Q: What surface does this 63-residue minibinder cover on its target, a bacterial thiosulfate sulfurtransferase?

The target sequence is MLGMLTLPGPIADVGWLRDHLEHPGLHIADVRWALTGPPGRERYAEGHLPGAIFLDAEKELSSPGEGPGRHPVPTGEKLARILGERGIGDEHAVVAYDDAGGSIAARLWWLFRHYGHGGRCAVLDGGIDAWTDAGLPLSTEVASHAPATWTPRATRDDLVDTATVEASLGGATLLLDARAGERYRGETEPVDPRPGHIPGALSAPWADNLGADGRFRSAGELRGRYAALGVEERPTVVYCGSSLTATHDLLAMELAGIEGASLYEGSWSHWSTDPSRPAATGPEP

The starting binder is MSEKEEIYLEKIEYFESIFEIHEKMAEKLGKNTSEEDRERFLKNFKALLDLYIEVVEEYLESR

Predicted complex (target, then binder):
């Protein structure tokens, strides 16, 4: 039948996407989301990459109220229904984009990997801003694609719960906190009930995976970053506020050629709901 | 209800779920909770209210 489109890697640049925009095996997913400011669906309506569909990071790429924390991972069955209804099937490649450094788009990349579709989703390097900065047009036309079948495959063993993280404290597991440093140190906490971080966790803000131009750092730079944190020597778990943006660190590790790290699903949003769980503040683990 | 209005109401509903998390934390606080932990809880709750006010202002400005 149709040959499957091969993505250039976990990230795709604007030039690659521009050159493949009309390819029938490619779908583009707008996953813009932010806690404040215009909702992503409104931003999509105002302008999006030509042919892009919208996926709601909170309601569709998460299952709020049905698992731990603010953005529990959806089941493969739910994700399959959402993707299929938008026309994304097993034969398609997907490029996801946001306006937040890839930190929300990486969630879709991670979900594809988690459900056995590794290599079928890439994040647009530089997001929608890189597209418009290159002088490329946006569309206001709501994309409509024939429904397709997306089939969850063997689930990867890369998701851990609060009980697992609790049991790991003081042991061999390396915890990385992908949140901004001021949240790690407990200087600000706008949404979760306690400030600070999980004791022993190292600060690894996802924003530091990007250069000044908003693009991912080189594979060599990223390898150096994560090697300095000890990722190559210890089983590693990454968390953030709610497990959306922690996927950016996981994507960066893949760019660096580092495998085997897991996502803490509940992240700080679940950890912080029980005052009996320990919390640290300040710059130290 | 307009499509735009519905989108903003969904964002407000999201904040309602965050308030529920804070209510669960408050249920676990008791007379044995340190003054420091109670002050941290209140500080965080005030920050959440400030964000909620921002969301409501965005909704009003969008009308």
């Amino acid at each position: 039948m149709l040959g499957m489109l091969t993505l250039p890697g976990p990230i795709a640049d604007v030039g690659w996407l521009r050159d493949h925009l009309e390819h029938p095996g490619l779908h583009i997913a707008d996953v813009r989301w932010a806690l404040t400011g215009p909702p992503g669906r409104e931003r999509y309506a105002e302008g999006h990459l030509p042919g892009a569909i919208f996926l709601d990071a909170e309601k569709e790429l998460s299952s709020p109220g049905e698992g731990p924390g603010r953005h529990p991972v959806p089941t493969g069955e739910k994700l399959a229904r959402i993707l299929g209804e938008r026309g994304i099937g097993d034969e398609h490649a997907v490029v996801a984009y946001d306006d937040a450094g890839g930190s929300i788009a990486a969630r879709l990349w991670w979900l594809f990997r988690h459900y056995g579709h590794g290599g079928r989703c890439a994040v647009l390097d530089g997001g929608i801003d890189a597209w418009t900065d290159a002088g490329l047009p946006l569309s206001t036309e709501v994309a409509s694609h024939a429904p397709a079948t997306w089939t969850p495959r063997a689930t990867r063993d890369d998701l851990v719960d609060t009980a697992t993280v609790e049991a790991s404290l003081g042991g061999a597991t390396l915890l990385l906190d992908a949140r901004a440093g001021e949240r790690y140190r407990g200087e600000t906490e706008p949404v979760d009930p306690r400030p600070g971080h999980i004791p022993g966790a190292l600060s690894a803000p996802w924003a530091d995976n990007l250069g000044a131009d908003g693009r991912f750092r080189s594979a060599g730079e990223l390898r150096g970053r994560y090697a300095a944190l000890g990722v190559e020597e210890r089983p590693t778990v990454v968390y953030c506020g709610s497990s959306l943006t922690a996927t950016h660190d996981l994507l960066a590790m893949e760019l660096a050629g580092i495998e085997g790290a897991s996502l803490y699903e509940g992240s700080w949003s679940h950890w912080s709901t029980d005052p009996s769980r320990p919390a640290a503040t300040g710059p130290e683990p | 209800m307009s499509e735009k209005e519905e989108i903003y109401l969904e964002k407000i509903e999201y904040f309602e779920s965050i308030f529920e998390i804070h209510e669960k934390m408050a249920e676990k606080l008791g007379k044995n909770t340190s003054e420091e932990d109670r002050e941290r809880f209140l500080k965080n709750f005030k920050a959440l209210l400030d964000l909620y006010i921002e969301v409501v202002e965005e909704y009003l400005e969008s009308r």

A: It covers mostly loops. The binder's first helix runs from the target's L35 to E42 stretch, past R70 and H71, to P193, T273 and P275. Its second helix lies along the target's E189 to P195 loop and reaches back to G37. All structures and outcomes here are computed, with no experimental confirmation.

Q: The first round changes the binder's R40 to glycine. What is the expected binding outcome of R40G?

A: Probably improved binding. R40, in the second helix, rests against the target's P195, while glycine makes no lasting contact. The binder's Y14 also loses its contact with target W33. These losses do not explain the gain, though a bulky, charged side chain may be a burden here. R40G is carried forward.

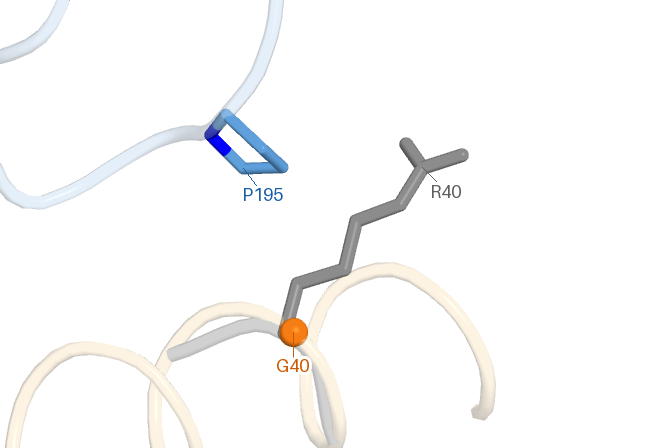
R40G beside target P195, with the old side chain in gray, the new in orange and target residues in blue. In every panel, a dashed line is a polar contact in that particular model; the discussion ignores those that don't recur across predictions.

Q: Would K11R, in the first helix, tighten or loosen the grip on the target?

A: Tighten it, by prediction. Lysine lies against the target's T36 and hydrogen-bonds to the backbone of G37. Arginine keeps both contacts, adds hydrogen bonds to the backbone of A34 and L35, and fits against L35 and P39. Its guanidinium group can donate hydrogen bonds in several directions, which likely suits a loop with exposed carbonyls. K11R joins the best design so far.

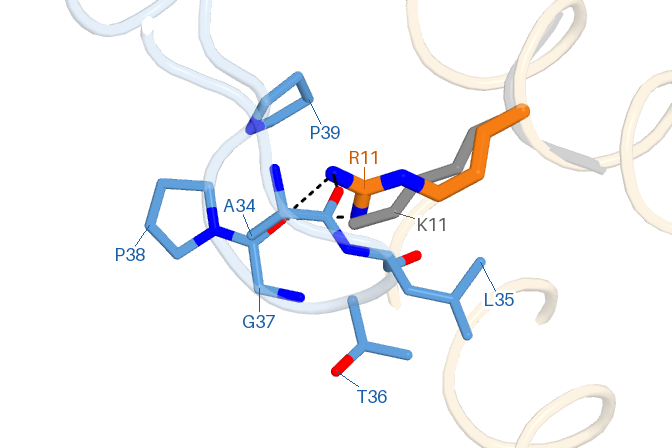
K11R with the target loop from A34 to P39.

Q: Does I7Y weaken binding?

A: Yes, the prediction is much weaker binding. Isoleucine, in the first helix, sits against the target's P39 and R41, whereas tyrosine meets only P39. The binder's neighbouring Y8 loses its contact with P39 and its hydrogen bond to E42. A new salt bridge from binder R11 to target E58 is among gains that fail to compensate. The ring may be too large for this spot, and I7 stays.

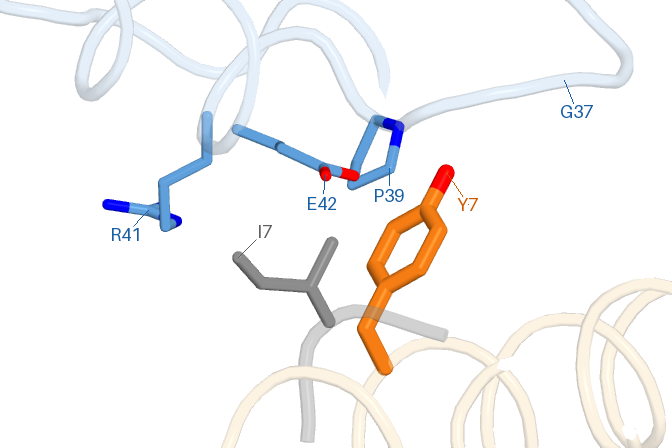
I7Y with target G37, P39, R41 and E42.

Q: How does Y8K/K24P alter the way the binder recognises the target?

A: Predicted recognition worsens sharply. Y8 lies against the target's P39 and E42 and hydrogen-bonds to E42, while lysine offers only a salt bridge to E42. Farther along the first helix, K24 rests on the target's T273, which proline hardly reaches. Proline also lacks the backbone NH that a helix needs. Either change could be responsible, and neither is kept.

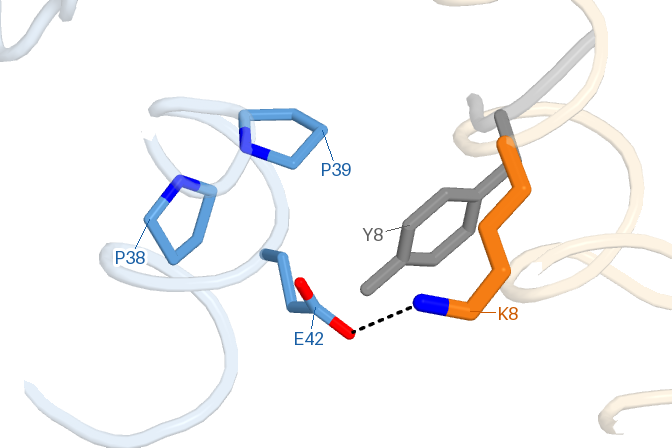
Y8K with target P38, P39 and E42.

Q: Is binding to the target diminished in the R11Y variant?

A: Yes, it is predicted to be greatly diminished. The variant cannot be placed on the target with confidence, so its contacts are unknown. A rigid tyrosine ring presumably cannot reproduce arginine's hydrogen bonds to the backbone of target A34, L35 and G37. R11 remains.

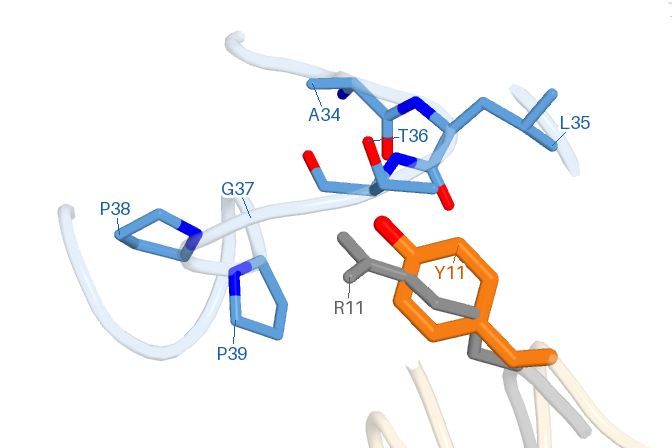
R11Y laid onto the earlier design's pose, with target A34 to P39.

Q: What binding outcome is expected for M25Y, late in the first helix?

A: Probably unchanged binding. Methionine lies against the target's P193, R194, T273 and P275, with a backbone hydrogen bond to T273. Tyrosine covers the same residues and adds S272, but lacks that bond. Elsewhere, binder D37 gains a salt bridge to target R194, while binder Y14 loses a hydrogen bond to R70's backbone. Gains and losses may cancel, and the best design so far keeps M25.

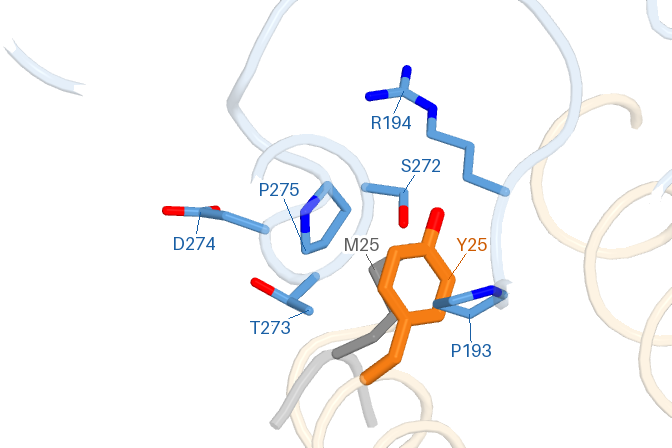
M25Y with target P193, R194 and S272 to P275.

Q: Would N44A, in the second helix, tighten or loosen the grip?

A: It is predicted to tighten it. Asparagine sits against the target's E189 and P193 and hydrogen-bonds to the P193 backbone. Alanine gives up the bond but still touches both residues. Meanwhile, the binder's K28 and K43 gain hydrogen bonds to the backbone of target T273 and G186, and its D37 pairs with R194, although Y14 and I21 lose some contacts. A small, helix-favoring side chain may let this helix settle better against the loop. N44A is kept.

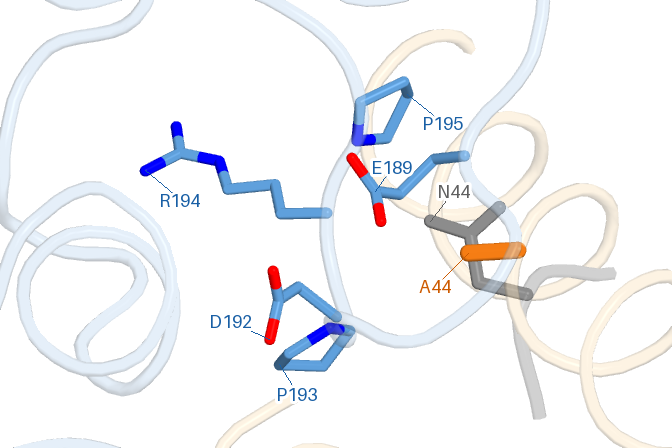
N44A with target E189 and D192 to P195.

Q: Does V55T weaken binding?

A: Yes, and the computed loss is large. Valine, in the second helix, only grazes the target's L35 and T36, and threonine holds no stable contact. Binder R11 loses its packing against L35, and the backbone bonds made by K28 and K43 disappear. So slight a direct contact hardly explains the drop. Replacing a methyl with a hydroxyl may disturb nonpolar packing that positions the helices. V55 stays.

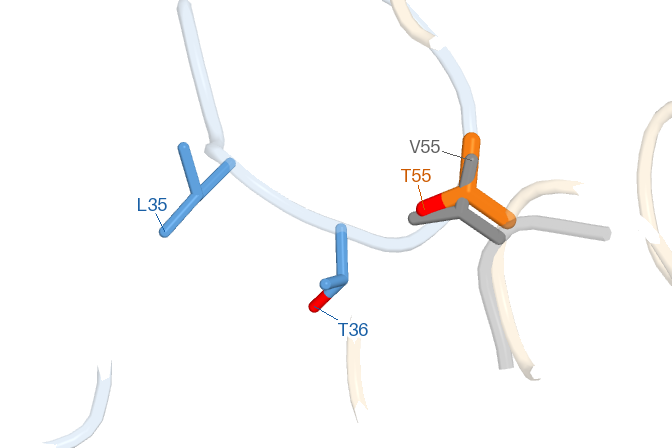
V55T with target L35 and T36.

Q: How does the binder change E58K alter recognition of the target?

A: Recognition becomes much worse in the prediction. The glutamate, near the end of the second helix, lies against the target's G37 and hydrogen-bonds to its backbone. Lysine finds no lasting partner, and binder E54 also loses its hydrogen bond and packing with target T36. A carboxylate can accept a bond from a backbone NH and lysine cannot, which may explain the loss. The glutamate is retained.

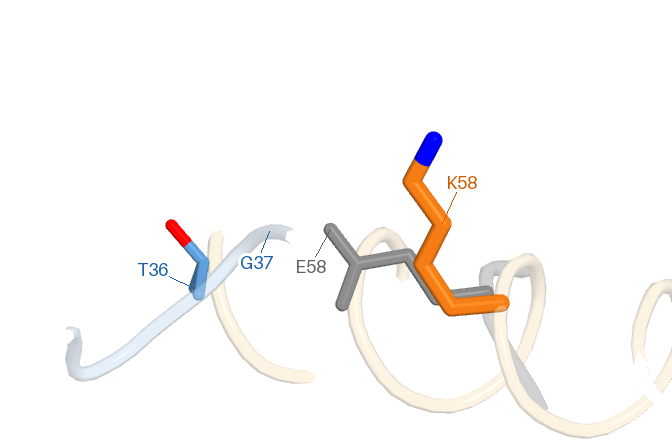
Binder E58K with target T36 and G37.

Q: Is binding diminished in the R11I variant?

A: Yes, it is expected to fall steeply. As with tyrosine, no reliable pose emerges. Isoleucine's side chain is short and cannot hydrogen-bond to the target's A34, L35 or G37. Taken together, the variants suggest that this position needs a long, flexible, positively charged donor, with arginine serving better than lysine. R11 stays in place.

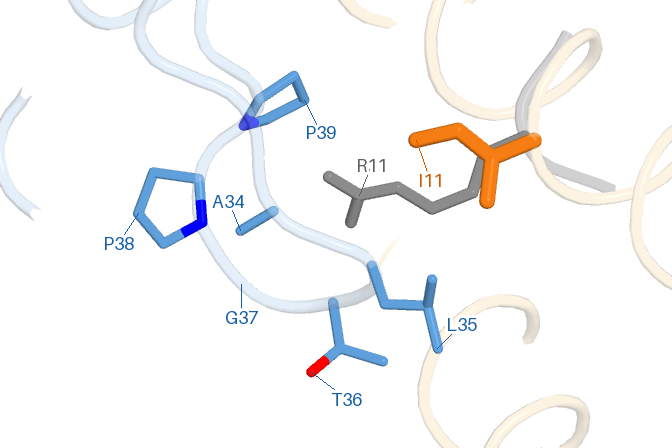
R11I laid onto the earlier design's pose, with target A34 to P39.

Q: What is the expected binding outcome of M25F/A47Q?

A: Binding probably improves. In the best design so far, M25 touches the target's P193 and P275, and phenylalanine extends that coverage to R194, S272 and T273. In the second helix, A47 only brushes target E189 and P190, whereas glutamine lies against T188 and E189 and hydrogen-bonds to the E189 backbone. The broader ring, the new bond or both could help, and their effects cannot be separated here. Both changes are carried forward.

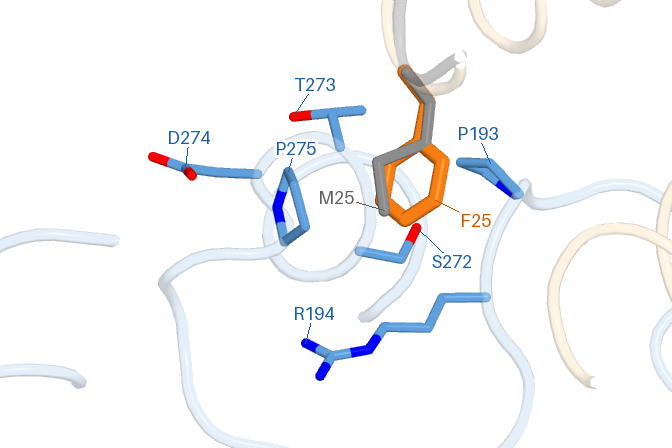
M25F with target P193, R194 and S272 to P275.

Q: Would K4R, near the start of the first helix, tighten or loosen the grip?

A: Neither, going by the prediction. Both side chains lie against the target's E42 and form a salt bridge with it, so either positive group seems sufficient. Binder I18 loses contact with target R70 at no evident cost. K4 is retained.

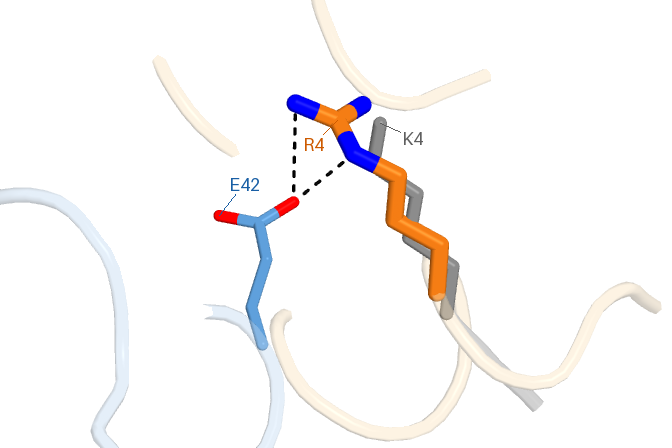
K4R with target E42.

Q: Does D37E, in the binder's second helix, weaken binding?

A: No, predicted binding looks unaffected. Aspartate and glutamate each form a salt bridge with the target's R194, whose flexible side chain can probably accommodate the extra length. The best design so far keeps D37.

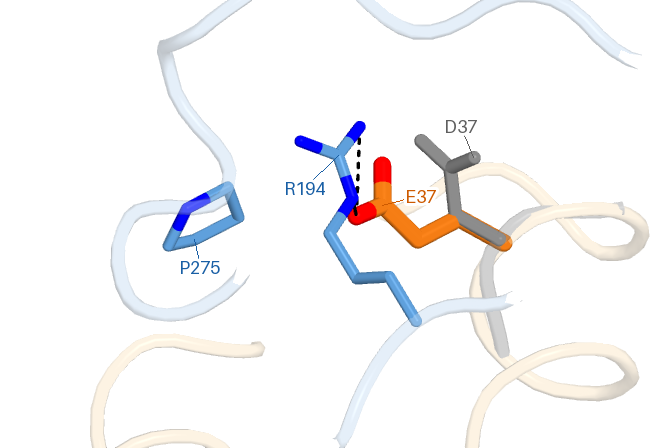
Binder D37E with target R194 and P275.

Q: How does F25Y alter the way the binder recognises the target?

A: Modelled recognition is essentially unchanged. Both rings lie against the target's P193, R194, S272, T273 and P275, and the added hydroxyl makes no hydrogen bond to the target. Since tyrosine also matched methionine earlier, this patch appears to tolerate several large side chains. F25 stays.

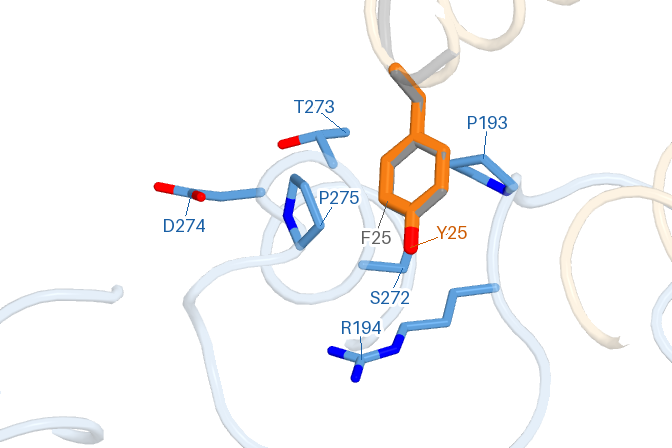
F25Y with target P193, R194 and S272 to P275.

Q: Which design is best overall?

A: The one carrying K11R/M25F/R40G/N44A/A47Q. It is predicted to bind far better than the starting design, and its interface is modelled with confidence.

Its sequence is MSEKEEIYLERIEYFESIFEIHEKFAEKLGKNTSEEDREGFLKAFKQLLDLYIEVVEEYLESR

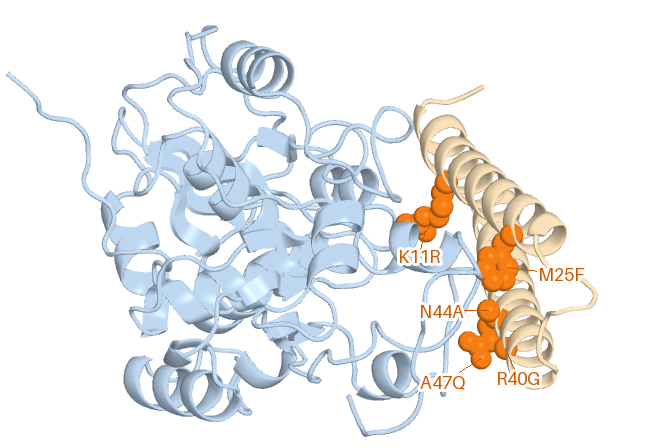
The final complex, with the target in pale blue, the binder in pale orange and the side chains that differ from the start as orange spheres.

Q: What does this target want from a binder?

A: The predictions favor a binder that hydrogen-bonds to the backbone of the target's loops and packs against their prolines. At the target's A34 to P39 loop, they favor arginine at binder position 11 and glutamate at 58, with a compact isoleucine at 7 and a nonpolar valine at 55. Binder Y8 and Y14 add packing and hydrogen bonds, though neither is changed on its own.

Along the target's T188 to P195 loop, the predictions favor small residues, glycine at binder position 40 and alanine at 44. They also favor glutamine at 47 together with an aromatic ring at 25, which bridges target P193 and P275. The salt bridges look more forgiving, with lysine or arginine at binder position 4 facing target E42, and aspartate or glutamate at 37 facing R194.

The binder changes to avoid, all predicted to cost heavily, are tyrosine or isoleucine at 11, tyrosine at 7, threonine at 55, lysine at 58, and lysine at 8 combined with proline at 24.